# A minibinder against an Asgard SCP2 domain

The site on this SCP2 domain-containing protein from the Asgard group posed a mixed chemical problem. A binder had to satisfy an exposed strand edge, cover a greasy helical surface and accommodate the lysines and arginines around both.

Target sequence: MEEMLGMTTKKETIEELENARKELLTEENQKDLKGWTRVVQFHFKDIDEYWHFEVNDGVPGPLVNEEADDADIRIKMDEDVFLGIMAGEINRMKAFTSGKVKVKAALKDISKLTKFM

Starting minibinder: PLSAASRRVLREVRREVEEALEEAERRGEDPFVWLTPDSPYGFLFAELLYLEEIERSGDPEAFEDFLEYREQ

Predicted complex (target, then binder):
């Protein structure tokens, strides 16, 4: 009955979120993210679904399917845009410049935002 | 593959972007806002996206796309 009131995130989308989260664990990213503690949130606005994870001194925590209280990095797009970017079918630079992807963050974090798209 | 001249331009542009971010931080300008392409810091973010794609791919077409973006 509650399923009639909401849409759910596709399995493929969750898999790509996990891939993005785990990519932070590469040696290169760990060097870049040392001391970086933030909450990262994705909002898939067409299905009104939120996912977030904590990053603690560069180490990503588990995905959580809910809106965070105070996310530091907020990324918003339609679900199919996210999948298109991850599959290399949508150019992420053009998605951002055309407004298909919106990002909210502090200036000090801008250089790290490209890791999440 | 990118030419040596093109790689030189990319290094100069990356330095310019990094310097702009550092200067804004020194001025204490760190608003927590939605970045759009026409916002003061959304432009810098877009440039970083282009630079990373060029470095990742090495594609001369990606470099030309970036130059076109900068000329806008």
């Amino acid at each position: 009955m509650e399923e009639m009131l909401g849409m759910t995130t596709k399995k493929e989308t969750i898999e790509e979120l996990e891939n993005a989260r785990k990519e932070l664990l590469t040696e290169e990213n760990q060097k870049d993210l040392k001391g970086w503690t933030r909450v990262v949130q994705f909002h898939f606005k067409d299905i009104d679904e939120y996912w977030h994870f904590e990053v603690n001194d560069g180490v990503p925590g588990p995905l959580v399917n809910e809106e965070a209280d105070d996310a530091d990095i907020r990324i918003k797009m339609d679900e199919d845009v996210f999948l298109g970017i991850m599959a290399g079918e949508i150019n992420r630079m053009k998605a951002f410049t055309s407004g298909k992807v919106k990002v909210k963050a502090a200036l000090k974090d801008i250089s790290k935002l490209t890791k999440f798209m | 593959p990118l030419s040596a001249a093109s790689r030189r331009v990319l290094r100069e542009v990356r330095r310019e972007v990094e310097e702009a971010l550092e200067e804004a931080e020194r001025r204490g300008e760190d608003p927590f806002v939605w970045l759009t392409p026409d916002s003061p810091y959304g432009f810098l973010f877009a440039e970083l996206l282009y630079l990373e794609e060029i470095e990742r791919s090495g594609d001369p077409e990606a470099f030309e796309d970036f130059l076109e973006y900068r000329e806008q």

The 72-residue binder laid a short strand against the target's Val103 to Ala105, and its second helix across the target's Phe96, Ile110 and Thr114. Below, residues numbered under 70 belong to the binder and those above 70 to the target. All structures and binding effects were computed, and none was measured.

## The loop beside Leu107

The first mutant had alanine in place of Pro31, which only grazed the target's Ala105, Ala106 and Leu107. Its predicted grip tightened, and it became the running best. Ala31 formed a backbone hydrogen bond with Leu107, probably because alanine offers the amide hydrogen that proline lacks.

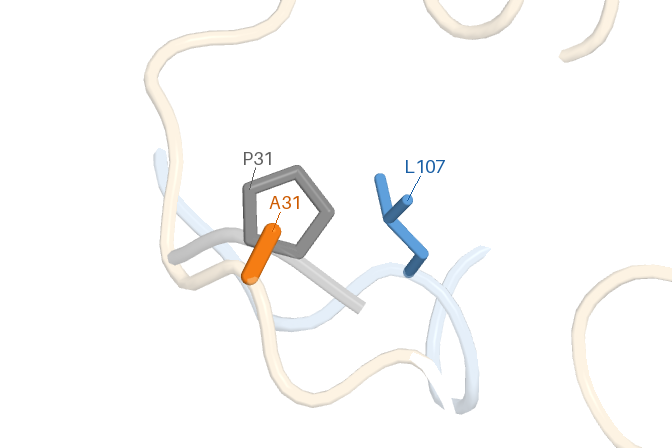
Alanine in place of Pro31 near Leu107, with the old side chain gray, the new one orange and the target blue. Only one of the repeated predictions is pictured each time, with dashes for its possible hydrogen bonds; only those that persist from model to model count as bonds in the text.

Next came methionine in place of Ala24 and asparagine in place of Asp30, neither of which then touched the target steadily. The pair shifted modelled binding favorably and was carried forward. Met24 lay against Leu107, while Asn30 brushed Ala106 and Lys108. Added nonpolar cover may have helped, but neither mutation was tested alone.

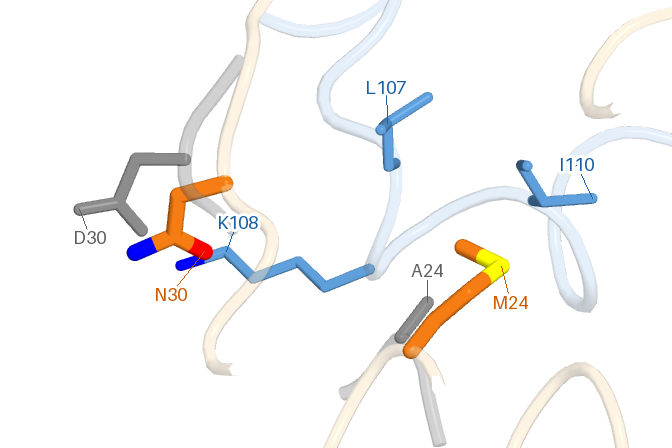
Methionine in place of Ala24 and asparagine in place of Asp30, with target Leu107, Lys108 and Ile110.

## The second helix and the neighboring strand

Leucine was tried in place of Glu52, which formed a salt bridge with the target's Arg92 and both touched and hydrogen-bonded to Thr114. Predicted affinity fell. Leu52 still touched Thr114 but could make neither polar interaction, the likely source of the loss.

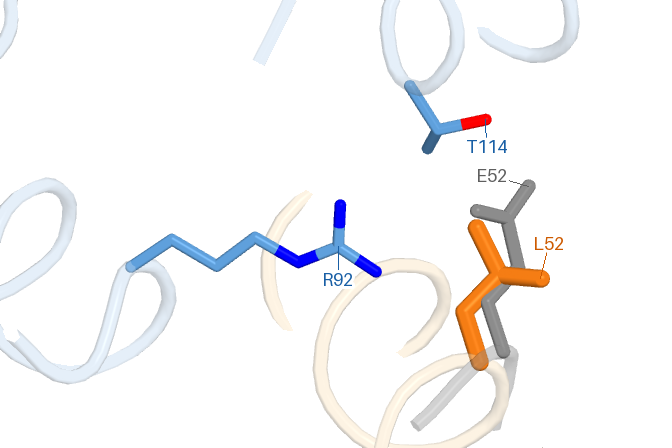
Leucine in place of Glu52, with target Arg92 and Thr114.

The binder was then altered by aspartate in place of Phe32 and methionine in place of Leu48. The ring had rested on the target's Asp72, Arg74, Lys104 and Ala105, and the leucine on Ile110. The computed grip loosened greatly. Asp32 made only a hydrogen bond to the Ala106 backbone, Met48 moved to Ser111, and the Ala31 backbone bond disappeared. Losing the ring plausibly unsettled the strand, though Met48 may have contributed.

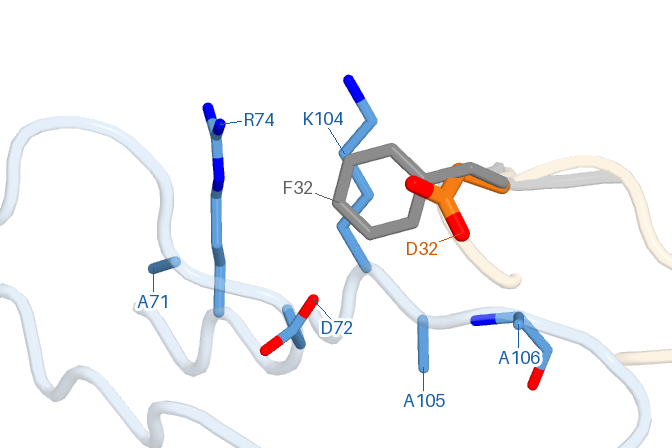
Aspartate in place of Phe32, with target Asp72, Arg74, Lys104, Ala105 and Ala106.

Another mutant had leucine in place of Phe45, which reached the target's Phe96, Ile110, Leu113, Thr114 and Met117. This left predicted binding about where it was, and the running best stood. Leu45 retained Phe96, Leu113 and Met117, while the binder's Leu49 picked up Phe96. A smaller hydrophobe apparently sufficed.

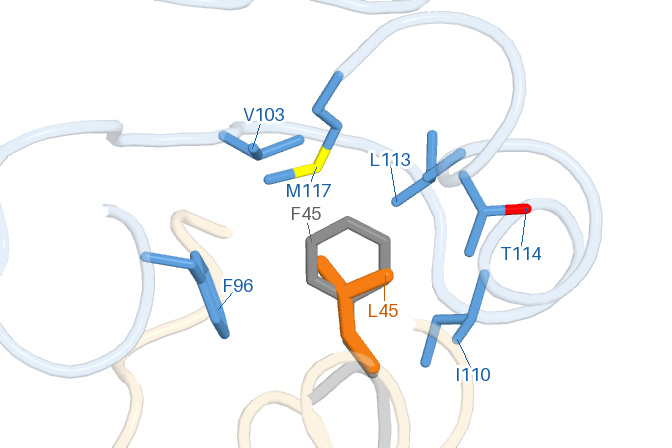
Leucine in place of Phe45, with target Phe96, Ile110, Leu113 and Met117.

With alanine in place of Gly42, which lay just within reach of the target's Phe96, predicted affinity fell. The new methyl pressed on Phe96, and the binder's Leu35 lost Ile110. Even this small addition may have crowded a close fit.

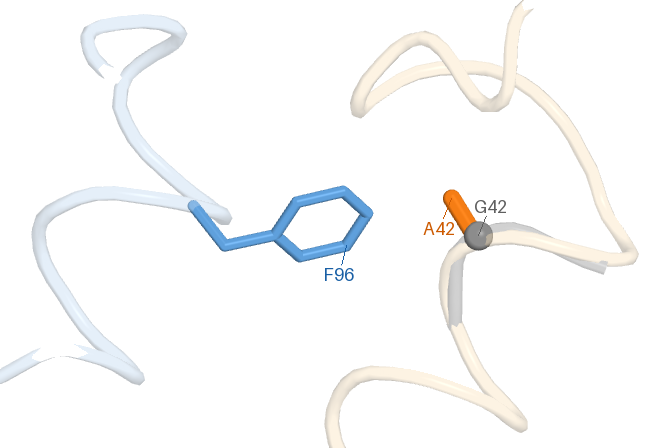
Alanine in place of Gly42, with target Phe96.

Phenylalanine in place of Asn30 was combined with valine in place of Leu49. The asparagine had skimmed Ala106 and Lys108, and the leucine had contacted the target's Arg92, Met93, Thr114 and Met117. The modelled grip loosened sharply. Phe30 leaned on Lys108, Val49 no longer reached Met117, and the Glu52 salt bridge was lost. Valine may have fitted poorly, but its effect could not be separated from that of Phe30.

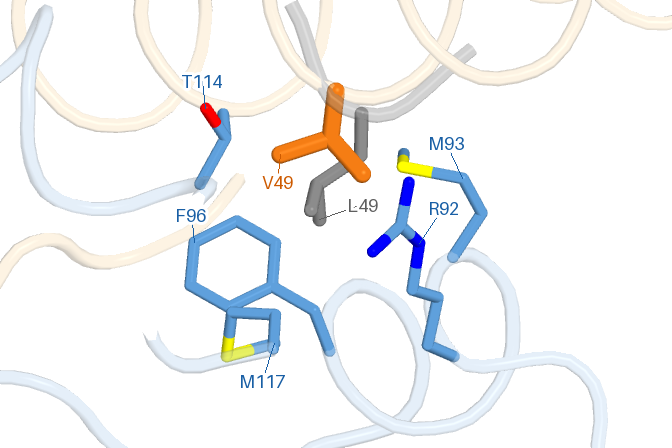
Valine in place of Leu49, with target Arg92, Met93, Thr114 and Met117.

The same leucine and the salt-bridging glutamate were then changed together, with phenylalanine in place of Leu49 and glutamine in place of Glu52. Predicted binding shifted very unfavorably. Phe49 kept the leucine's partners, and Gln52 kept the Thr114 hydrogen bond but had no charge to pair with Arg92. The missing charge, the bulkier ring or both could have been responsible.

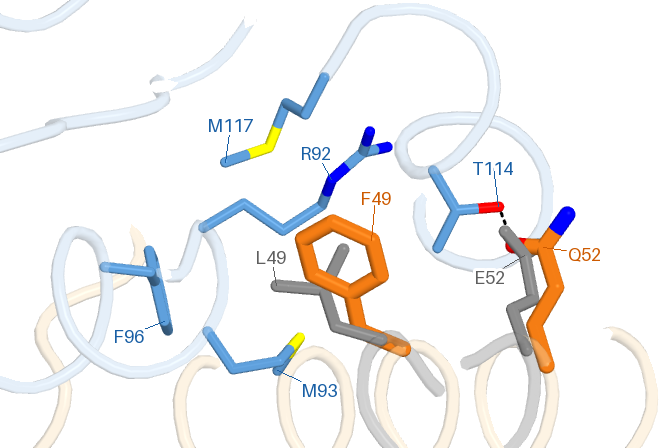
Phenylalanine in place of Leu49 and glutamine in place of Glu52, with target Arg92, Met93, Thr114 and Met117.

## Around Leu107 and Arg92

When the binder carried tyrosine in place of Met24, which lay against the target's Leu107, expected affinity held about steady, and methionine stayed. Tyr24 found no lasting partner, suggesting that the methionine's contact was dispensable at this stage.

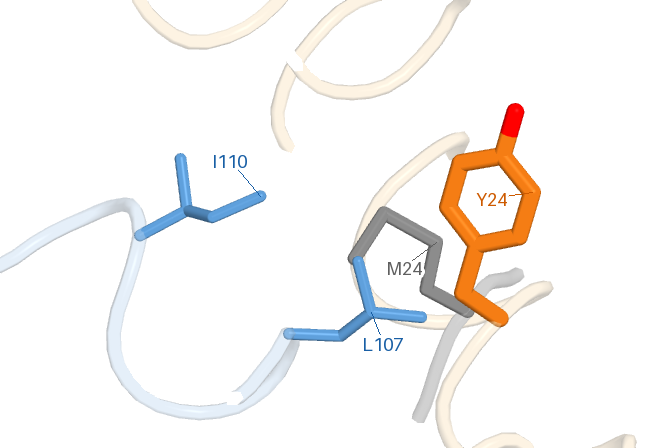
Tyrosine in place of Met24, with target Leu107 and Ile110.

The next mutant had tryptophan in place of Glu29, which grazed Leu107 and Lys108, and tyrosine in place of Glu52, the partner of Arg92 and Thr114. Its predicted grip was much looser. Trp29 made no steady contact, and Tyr52 touched both of the glutamate's partners without the salt bridge or hydrogen bond. Mere contact again seemed a poor substitute for polar pairing, although Trp29 may have added to the loss.

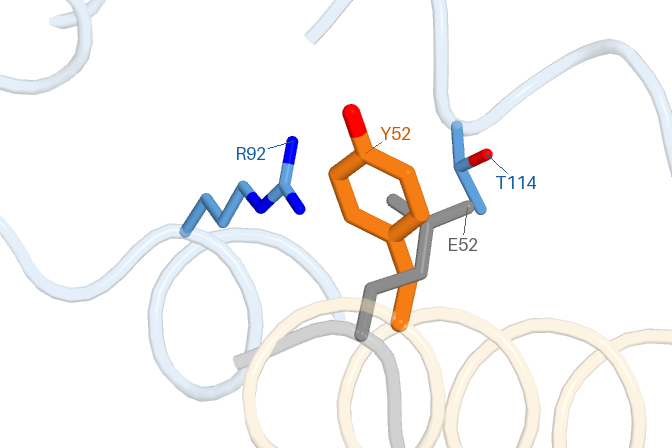
Tyrosine in place of Glu52, with target Arg92 and Thr114.

Tyrosine in place of Val33 came with methionine in place of Tyr41. The valine's backbone had bonded to the target's Ala105, and Tyr41 had covered Leu107 and Ile110. Modelled binding shifted unfavorably. Met41 preserved those contacts, whereas Tyr33 lost the backbone bond and only brushed the target strand, making disturbed strand pairing the likelier cause.

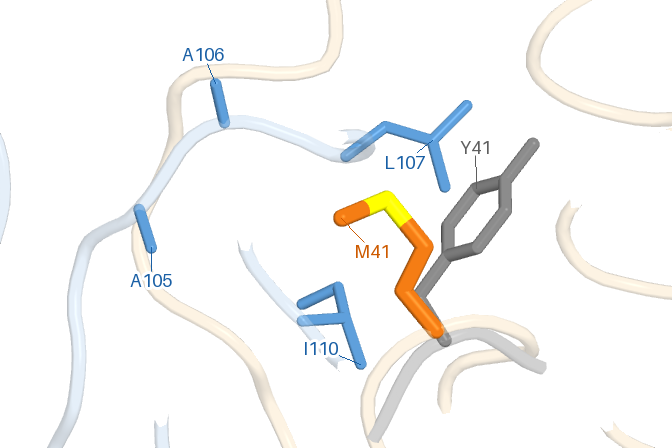
Methionine in place of Tyr41, with target Leu107 and Ile110.

With tyrosine alone in place of Leu49, the neighbor of Arg92, Met93, Thr114 and Met117, predicted affinity fell steeply. Tyr49 missed Met117, the Glu52 salt bridge broke, and the binder's Glu53 left Met93. Taken with the valine and phenylalanine mutants, this suggested a space suited to leucine's particular shape.

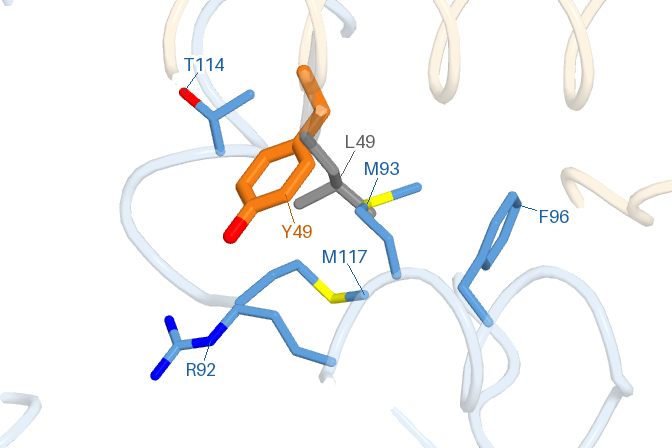
Tyrosine in place of Leu49, with target Arg92, Met93, Thr114 and Met117.

The binder was next altered by methionine in place of Glu29, at the fringe of Leu107 and Lys108, and phenylalanine in place of Tyr50, which rested on the target's Met93. Its computed grip tightened, and this mutant became the running best. Met29 lay against Leu107 and made a backbone hydrogen bond with Lys108, while Phe50 only grazed Met93. The binder's Val33 also gained Leu107, and Leu44 gained Ile110. Closer enclosure of Leu107 was a plausible reason, though neither mutation was isolated.

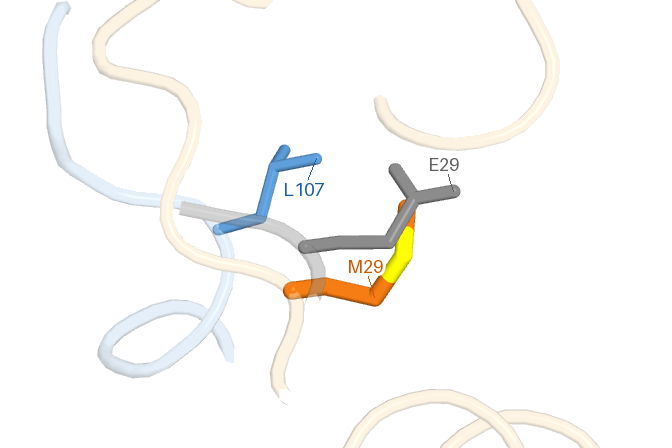
Methionine in place of Glu29, with target Leu107.

## The strand and the helical face

Threonine in place of Val33 was paired with leucine in place of Phe45. The valine now both bonded to Ala105 and touched Leu107, and the ring spanned the target's hydrophobic patch from Phe96 to Met117. Predicted binding shifted very unfavorably. Thr33 kept its backbone bond but lost Leu107, Leu45 covered less surface, and the Met29 bond to Lys108 vanished. Since Leu45 had been tolerated earlier, suspicion fell on the threonine.

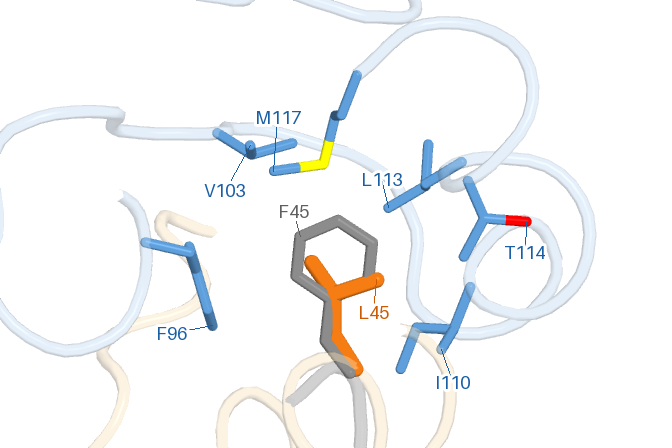
Leucine in place of Phe45, with target Phe96, Val103, Ile110, Leu113 and Met117.

Another mutant carried valine in place of Glu25, which had no steady contact, and aspartate in place of Trp34, which lay across the target's Lys76, Lys102, Val103 and Lys104. Expected affinity fell sharply. Val25 touched Lys108, and Asp34 retained only Lys104. Met24 lost Leu107 and Ile110, and Met29 lost its backbone bond. Either the missing ring or a disturbance near the first helix could have explained the result.

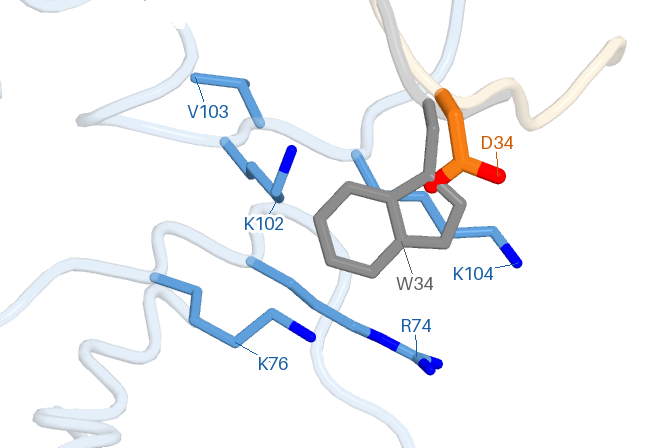
Aspartate in place of Trp34, with target Lys76, Lys102, Val103 and Lys104.

Proline was then put in place of Glu52, still paired with Arg92 and Thr114. The predicted grip loosened greatly. Pro52 made no steady contact, and besides removing the carboxylate it probably strained the helix.

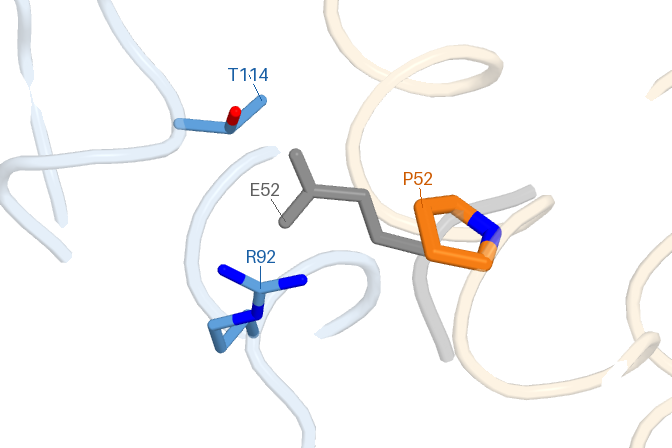
Proline in place of Glu52, with target Arg92 and Thr114.

Aspartate in place of Trp34, the ring over the target's lysines, returned alongside alanine in place of Glu68, which had no steady partner. Modelled binding stayed about where it was, and the running best was unchanged. Asp34 again touched only Lys104, and Ala68 made no lasting contact. The ring thus seemed expendable, pointing to Val25 as the likelier cause of the earlier loss.

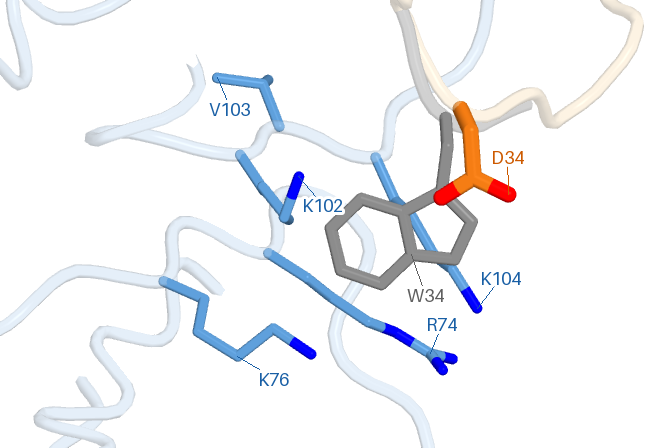
Aspartate in place of Trp34, with target Arg74, Lys76, Lys102 and Lys104.

The binder then carried both aspartate in place of Trp34 and leucine in place of Phe45, removing the rings from the lysines and the hydrophobic patch. Predicted affinity held roughly steady, and neither mutation was adopted. Asp34 kept Lys104, and Leu45 touched Phe96, Val103 and Leu113. The basic surroundings may have suited aspartate enough to offset the lost surface.

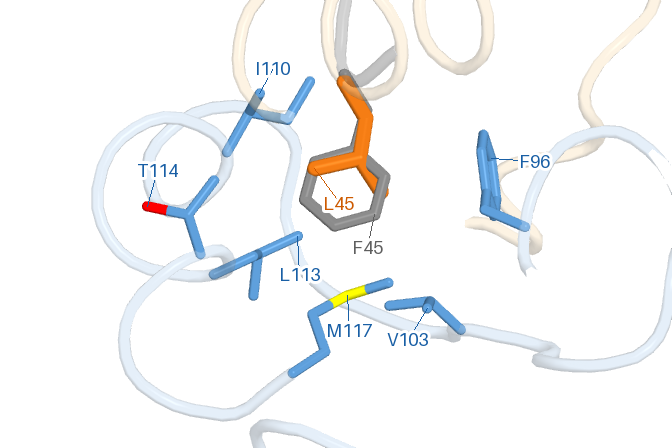
Leucine in place of Phe45, with target Phe96, Val103 and Leu113.

Threonine was also tried alone in place of Val33, the partner of Ala105 and Leu107. The computed grip loosened greatly. The backbone bond survived, but both Thr33 and Met29 lost their side-chain contact with Leu107. Threonine is nearly valine's shape, so its hydroxyl was probably ill suited to this nonpolar cluster. That alone could account for the earlier loss alongside Leu45.

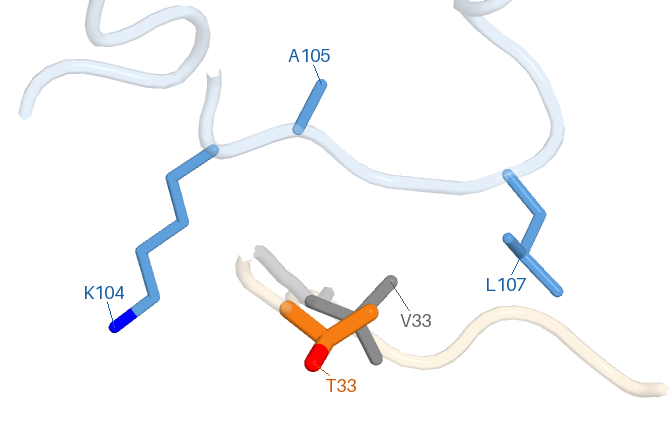
Threonine in place of Val33, with target Lys104, Ala105 and Leu107.

## The whole interface

The best design overall carried Met24, Met29, Asn30, Ala31 and Phe50. It was predicted to bind far better than the start, with a confidently modelled interface.

Final sequence: PLSAASRRVLREVRREVEEALEEMERRGMNAFVWLTPDSPYGFLFAELLFLEEIERSGDPEAFEDFLEYREQ

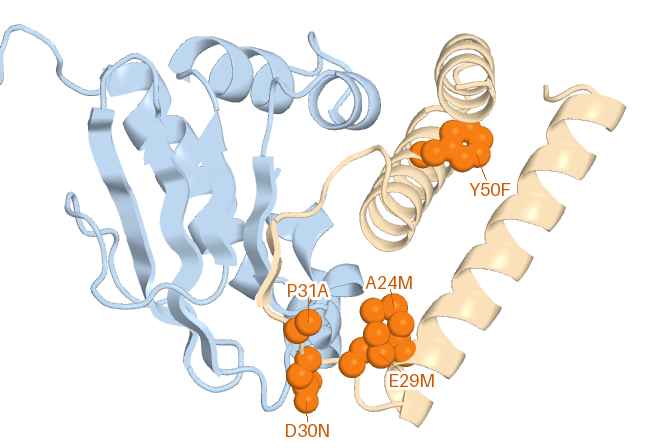
The final complex, with the target pale blue, the binder pale orange and the side chains that differ from the start as orange spheres.

The predictions favored backbone pairing along the target's exposed edge, from binder positions 35, 33, 31 and 29 to Val103, Ala105, Leu107 and Lys108 respectively. That called for a free amide at 31 and a compact, nonpolar valine at 33, with methionines nearby to cover Leu107. On the helical face, they favored glycine at 42, leucine at 49 and a glutamate at 52 to engage Arg92 and Thr114. Position 45 generally accepted leucine as well as phenylalanine, and position 34 could spare its ring.

The changes to avoid were a hydroxyl at 33, added bulk at 42, tyrosine at 49 and loss of the carboxylate at 52. On the weaker evidence of paired mutations, the predictions also favored keeping Phe32 and Glu25, and avoiding tyrosine at 33 and valine or phenylalanine at 49.